The starting design is an 85-residue minibinder that lays its second strand alongside a strand of its target, the preprotein translocase subunit SecB from Fibrobacteraceae. Its first helix rests against that target strand, a target helix and the target's C-terminal tail, while its third helix reaches the target's N-terminus.

Target sequence: MKEKFKELLGLLQLADIRFMESHEAVVFYPEELEKGEQAEVKTGQAFANEDPAVNNGNLLFRIKYEINFAVRGKDYFKTQYVIAVIFTTSDLEKSLELLKDEKLKEVFIRQQLNRTLWTVLRGTVLDAFNRHSLKPLPLPWLM

Starting design: MKIELWKEGDGLELYIATKYGPKDYGEYAEALSLYMDMLEDEFDELLEKYERIKGKLSDDEAAEALLEFMRELRERREREMEEES

The effects described here, structures and outcomes alike, are plausible computed predictions that have not been verified by measurement. Each design makes replacements in the best binder so far, called the reference.

Y20V/M81F is expected to strengthen the complex greatly, and this design becomes the reference. Binder Phe81 packs against target Met1, Lys2 and Phe5, whereas the methionine lay against target Val107. The backbone at binder position 20 now hydrogen bonds to target Ala39 instead of Glu37, as the strand pairing shifts by two residues, and binder Glu13 trades a like-charged neighbour, target Glu66, for a salt bridge with target Lys64. Both the aromatic packing and the new register may contribute, and neither replacement can be credited alone.

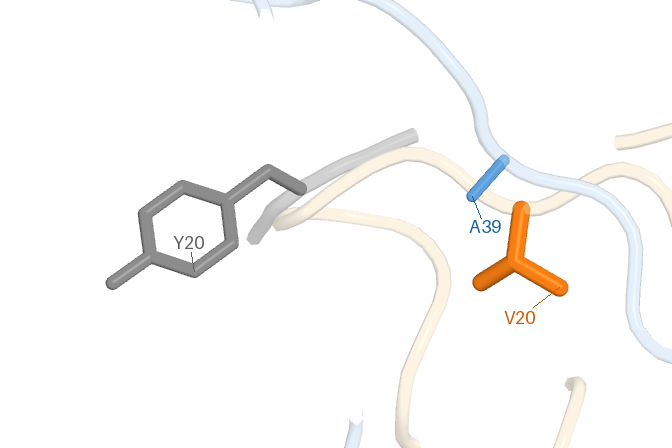
Y20V beside target Ala39, with the old binder laid onto the new pose, the old side chain gray, the new one orange and the target blue. Only one of the repeated predictions is pictured each time, with dashes for its possible hydrogen bonds; the text counts only contacts that most of the models share.

With T18V/M36L, modelled binding rises, and both replacements are carried forward. Binder Val18 keeps the backbone bond to target Val41, and binder Leu36 meets target Asn114, Trp118 and Leu142 as methionine did. Elsewhere, binder Ala29 gains packing against target Met143, and binder Met38 a backbone bond to target Arg110. Valine suits a strand and leucine is less flexible than methionine, so the pair may steady an existing fit.

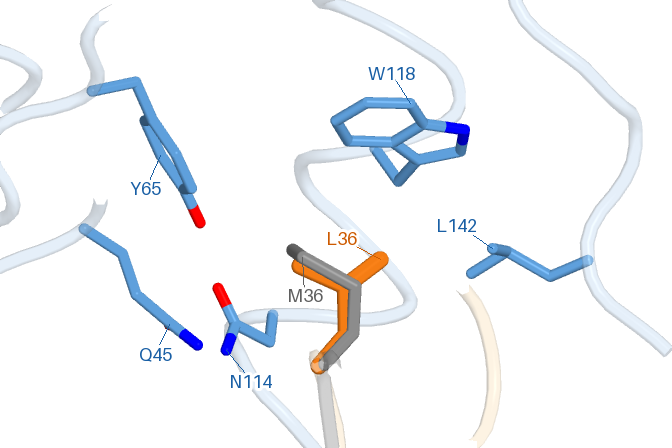
M36L among target Gln45, Tyr65, Asn114, Trp118 and Leu142.

If I16S/G26L is made, the reference is predicted to remain the better binder. The backbone of binder Ser16 pairs with target Val41, where isoleucine paired with Thr43, and binder Ala17 loses its packing against target Glu40. Position 26 only grazes target Met143 with either residue. A small polar side chain at 16 may hold the strand register less firmly than a bulky hydrophobic one.

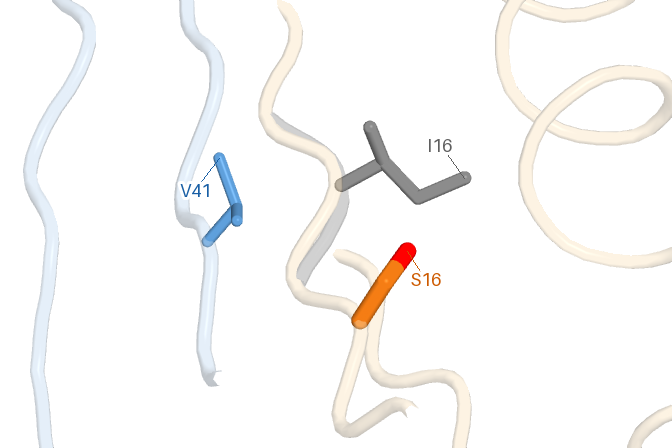
I16S beside target Val41, with the old binder laid onto the new pose.

Y35T/E80Y is expected to weaken the complex greatly. Binder Tyr35 lies against target Thr43 and Gln45 and hydrogen bonds to their backbone, whereas threonine makes no lasting contact, probably because it is too short. Position 80 is peripheral before and after, making the lost tyrosine the likelier cause.

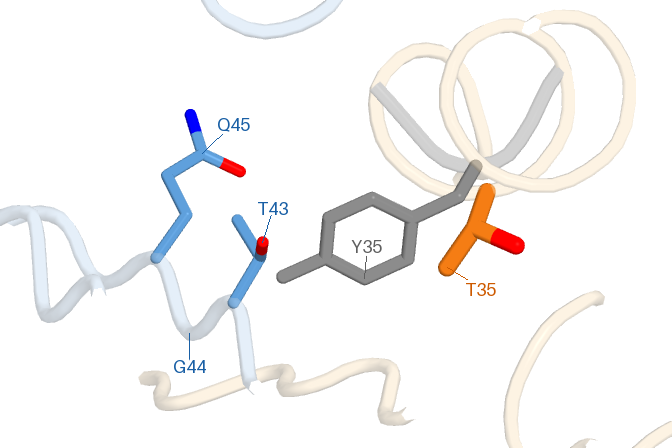
Y35T beside target Thr43, Gly44 and Gln45.

With Y28L/S85H, modelled binding drops. Binder Leu28 still touches target Val41 and Pro140, though perhaps less fully than the aromatic ring did, and binder Leu32 loses contact with target Thr43. Binder His85 also gives up the serine's hydrogen bonds to the backbone of target Met1 and Lys2. Either replacement could be responsible.

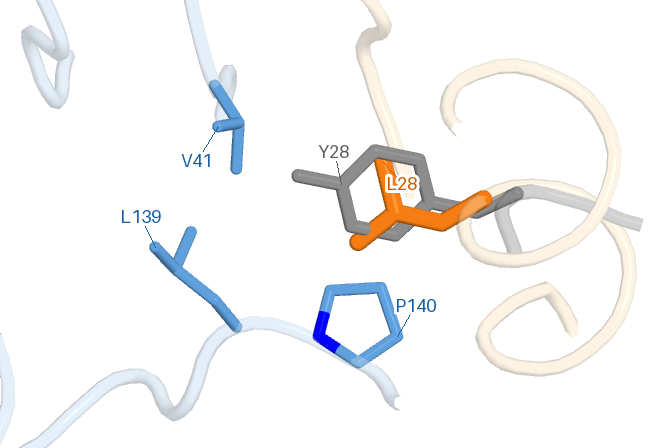
Y28L near target Val41, Leu139 and Pro140.

If E30Y/L36T is made, the reference is predicted to keep its lead. Binder Tyr30 packs against target Met143, which the glutamate hardly reached, but binder Ala29 loses that same partner. Binder Thr36 retains target Trp118 and Leu142 and adds a backbone bond to Gln45, while losing packing against Asn114. A polar, β-branched residue plausibly suits this helical, largely hydrophobic site less well than leucine.

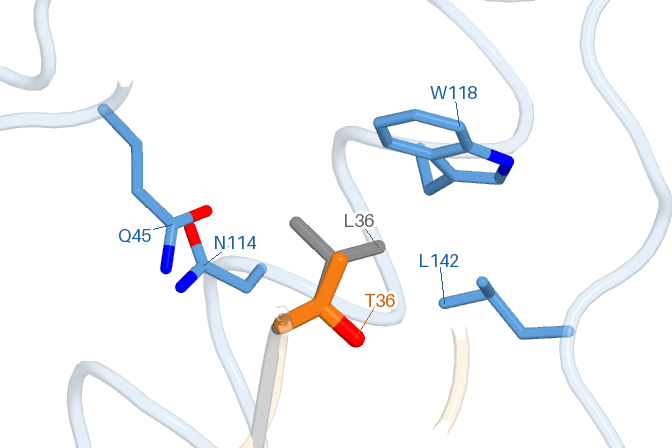
L36T among target Gln45, Asn114, Trp118 and Leu142.

L32P/D37I is expected to weaken the complex severely. The binder cannot be placed reliably, so its new contacts are unknown. In the reference, binder Leu32 sits among target Thr43, Trp118 and Pro140, and binder Asp37 forms a salt bridge with target Arg115. Proline probably disrupts the first helix, and isoleucine cannot supply the charge.

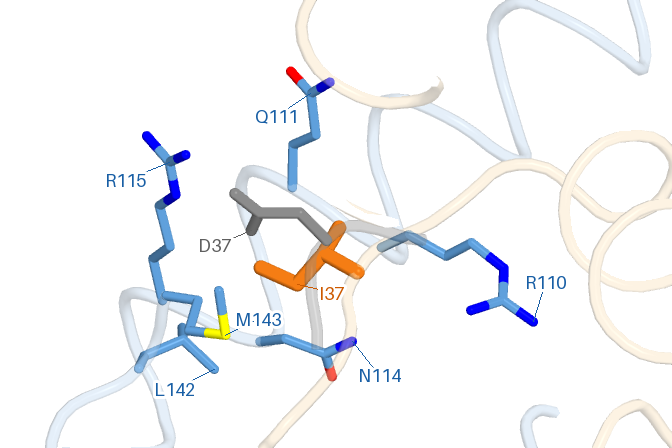
D37I with target residues including Arg110, Asn114, Arg115 and Met143.

With Y25E/R77T, predicted binding falls. Binder Tyr25 hydrogen bonds to the backbone of target Pro138 and rests on Pro140, and glutamate does neither. Binder Thr77 loses only a marginal approach to target Gln111. Uncompensated loss of contact with the target's tail is a reasonable explanation, although the pair does not isolate it.

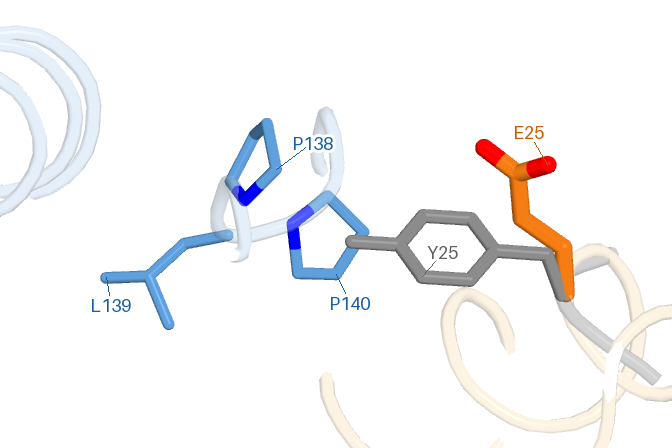
Y25E beside target Pro138, Leu139 and Pro140.

If L14M/K19G is made, the reference is expected to stay the stronger binder. Binder Met14 keeps the backbone bond to target Gln45 and adds packing against Arg110, while binder Gly19 loses the lysine's packing against target Gln38 and Glu40. Glycine may also loosen the strand, and a new hydrogen bond from binder Asp24 to target Gln38 apparently fails to compensate.

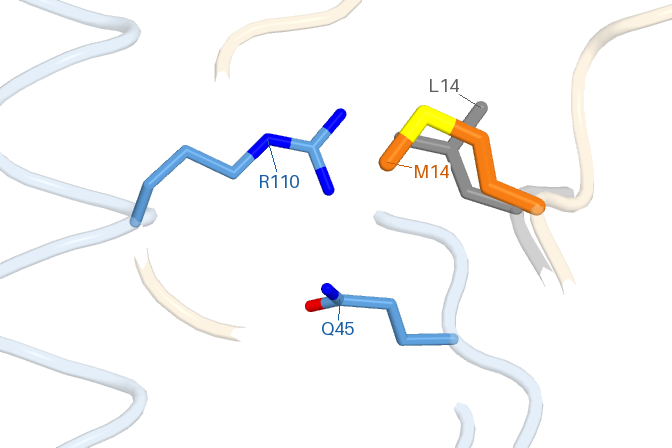
L14M near target Gln45 and Arg110.

Y35T/E82Y is expected to weaken the complex. Threonine at binder position 35 again abandons target Thr43 and Gln45, while position 82 loses only a faint contact with target Lys2. The decline is smaller than with Y35T/E80Y, but its recurrence with a different partner supports the inference that Tyr35 matters.

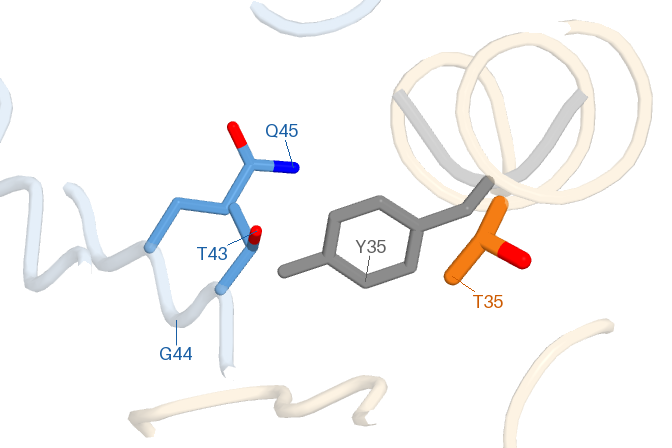
Y35T with target Thr43, Gly44 and Gln45.

With E30Q/M38W, modelled binding drops sharply. Binder Gln30 gains packing against target Met143, binder Trp38 keeps the backbone bond to target Arg110, and binder Lys19 loses contact with target Gln38. These modest changes do not explain so large an effect.

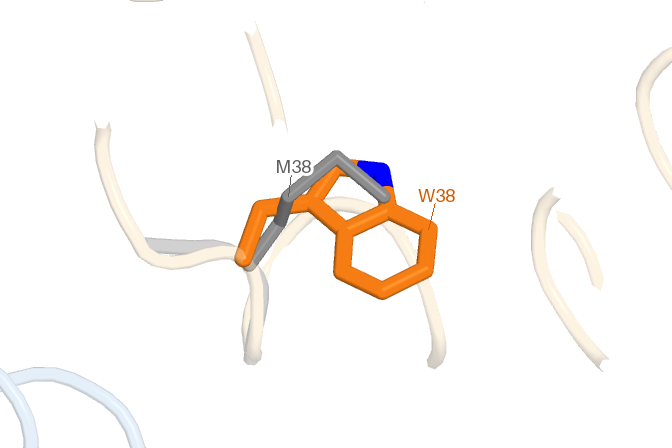
M38W, with no target residue close enough to be drawn.

If V20F/E40R is made, the reference is predicted to be outperformed, and this design takes its place. Binder Phe20 keeps the backbone bond to target Ala39 and adds packing against Val41. Binder Glu40 had placed a negative charge beside target Glu106. Arginine instead packs against target Glu106 and Phe47 and hydrogen bonds to target Asn49 and the Phe47 backbone. Together these gains seem to outweigh its proximity to target Arg110 and the packing lost by binder Ala17 and Ala29.

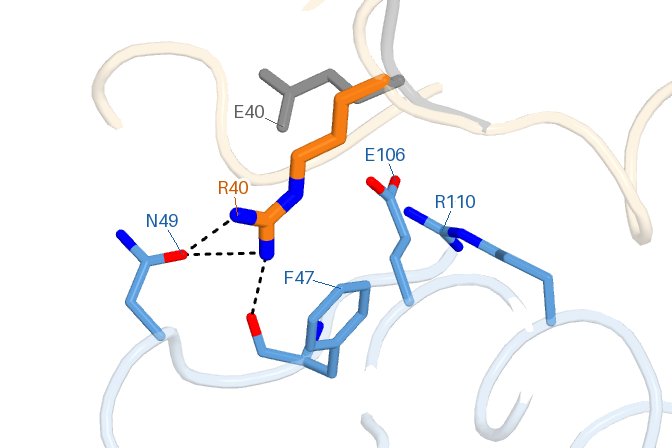
E40R among target Phe47, Asn49, Glu106 and Arg110.

L14M/S33E is expected to leave the complex about as strong, so the reference stands. Binder Glu33 gains a salt bridge with target Arg115 but surrenders the serine's packing and hydrogen bond with target Met143. Similarly, binder Glu80 pairs with target Lys103 while binder Glu30 leaves Met143, so gains and losses may cancel. Binder Met14 preserves the strand pairing, which hints that glycine was the costlier part of L14M/K19G.

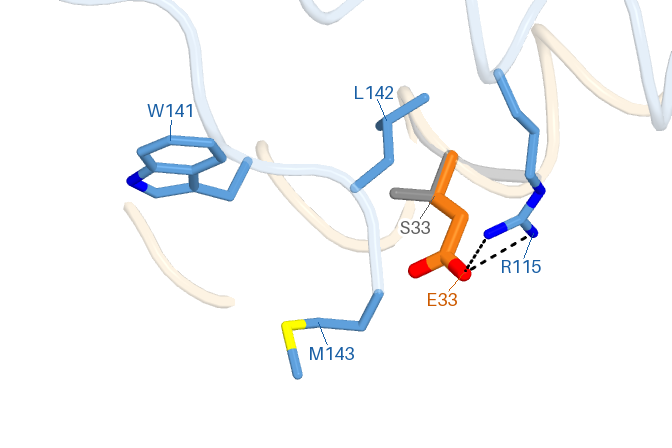
S33E near target Arg115, Trp141, Leu142 and Met143.

With L12I/K19R, modelled binding holds steady, and neither replacement is retained. Binder position 12 stays at the fringe of the interface. Binder Arg19 packs against target Gln38 and Glu40 as lysine did, suggesting that either long, basic side chain serves. Its added hydrogen bond to Gln38, and a salt bridge between binder Glu80 and target Lys103, bring no evident benefit.

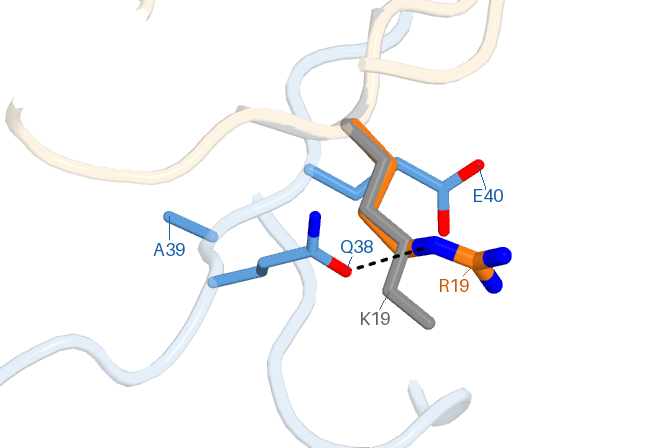
K19R beside target Gln38, Ala39 and Glu40.

If G21N/Y25G is made, the reference is predicted to be roughly matched, and it stays in place. Binder Gly25 loses the tyrosine's hold on target Pro138 and Pro140. However, binder Asn21 now packs against target Gly36, and binder Pro22 moves from Gly36 to target Leu33, Ala39 and Leu137. This new packing may supply the compensation that Y25E/R77T lacked.

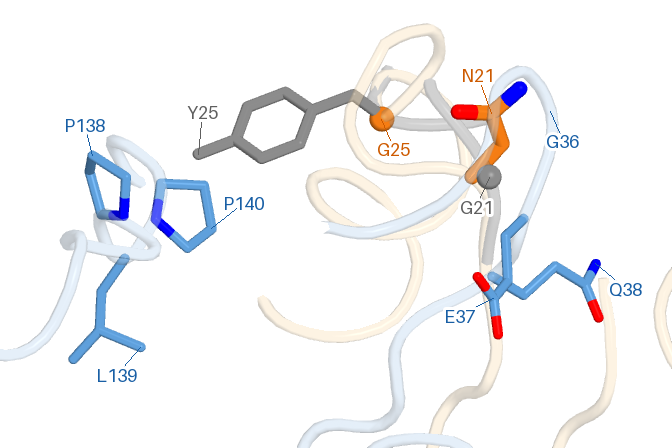
G21N/Y25G with target Gly36 to Gln38 and Pro138 to Pro140.

I16L/F20Y is expected to leave binding essentially unchanged and is not carried forward. The backbone bonds from binder position 16 to target Thr43 and from position 20 to target Ala39 persist, while the ring packs against Ala39 instead of Val41. Leucine appears to provide the hydrophobic bulk that serine lacked. Tyrosine, the starting residue at 20, seems acceptable in the shifted register.

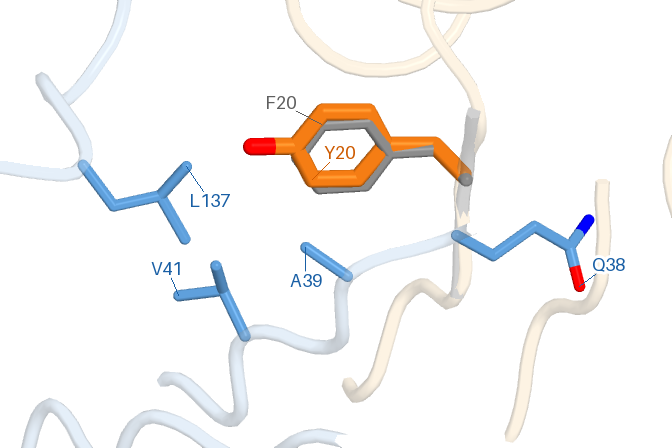
F20Y near target Gln38, Ala39, Val41 and Leu137.

With D24L/R40M, predicted binding falls steeply. Binder Met40 still packs against target Glu106 but loses the hydrogen bonds to target Phe47, Asn49 and Glu106. Binder Glu30 and Ser33 also part from target Met143. The lost polar network is a likely cause, although Leu24, at a position that scarcely met the target, could act indirectly through the binder's first helix.

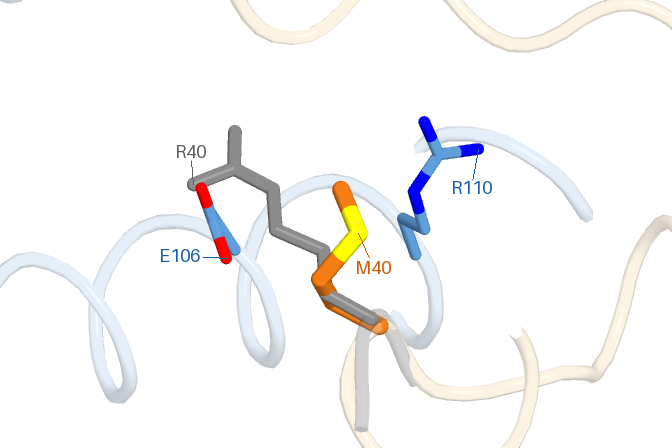
R40M beside target Glu106 and Arg110, with the old binder laid onto the new pose.

If L39Y/R40H is made, the design is predicted to bind about as well as the reference, which is kept. Binder Tyr39 retains the leucine's packing against target Glu106, Val107 and Arg110, though not Lys103, and binder Phe81 gains contact with target Val107. Binder His40 lets go of target Phe47 and Asn49 but hydrogen bonds to Glu106 and Arg110, so one polar network may substitute for another.

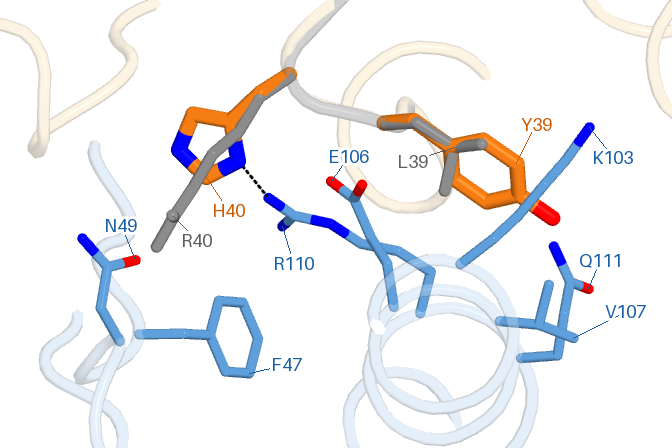
L39Y/R40H with target residues including Phe47, Asn49, Lys103, Glu106, Val107 and Arg110.

The best design overall is the one produced by V20F/E40R. It differs from the start by T18V/Y20F/M36L/E40R/M81F and is predicted to bind far better, through a confidently modelled interface.

Final design: MKIELWKEGDGLELYIAVKFGPKDYGEYAEALSLYLDMLRDEFDELLEKYERIKGKLSDDEAAEALLEFMRELRERREREFEEES

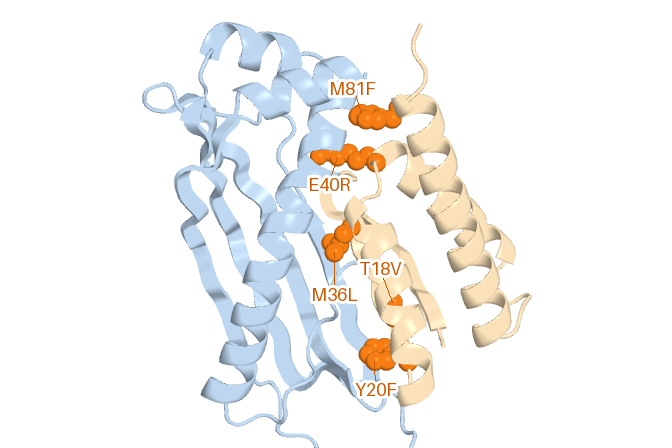
The whole final complex, with the target pale blue, the binder pale orange and the side chains that differ from the start as orange spheres.

The predictions favor a binder whose strand positions 14, 16, 18 and 20 pair with the backbone of target Gln45, Thr43, Val41 and Ala39, respectively. Hydrophobic side chains suit these positions, with isoleucine or leucine at 16 and an aromatic ring at 20, and a long basic residue suits 19. On the binder's first helix, they favor Tyr35 against the target strand, leucines at 32 and 36 against target Trp118, Tyr28 against target Pro140, and Asp37 opposite target Arg115. Binder Tyr25 appears dispensable when nearby packing replaces its contribution. Beyond that helix, they favor leucine or tyrosine at 39, a hydrogen bond donor such as arginine or histidine at 40, and phenylalanine at 81 against the target's N-terminus.

Because the replacements come in pairs, these individual preferences remain inferences. With that caution, the predictions argue against serine at 16 or glycine at 19 in the pairing strand, proline within the first helix, threonine at 35 or 36, and an acidic or nonpolar residue at 40. They also disfavor E30Q/M38W, for reasons the contacts leave open.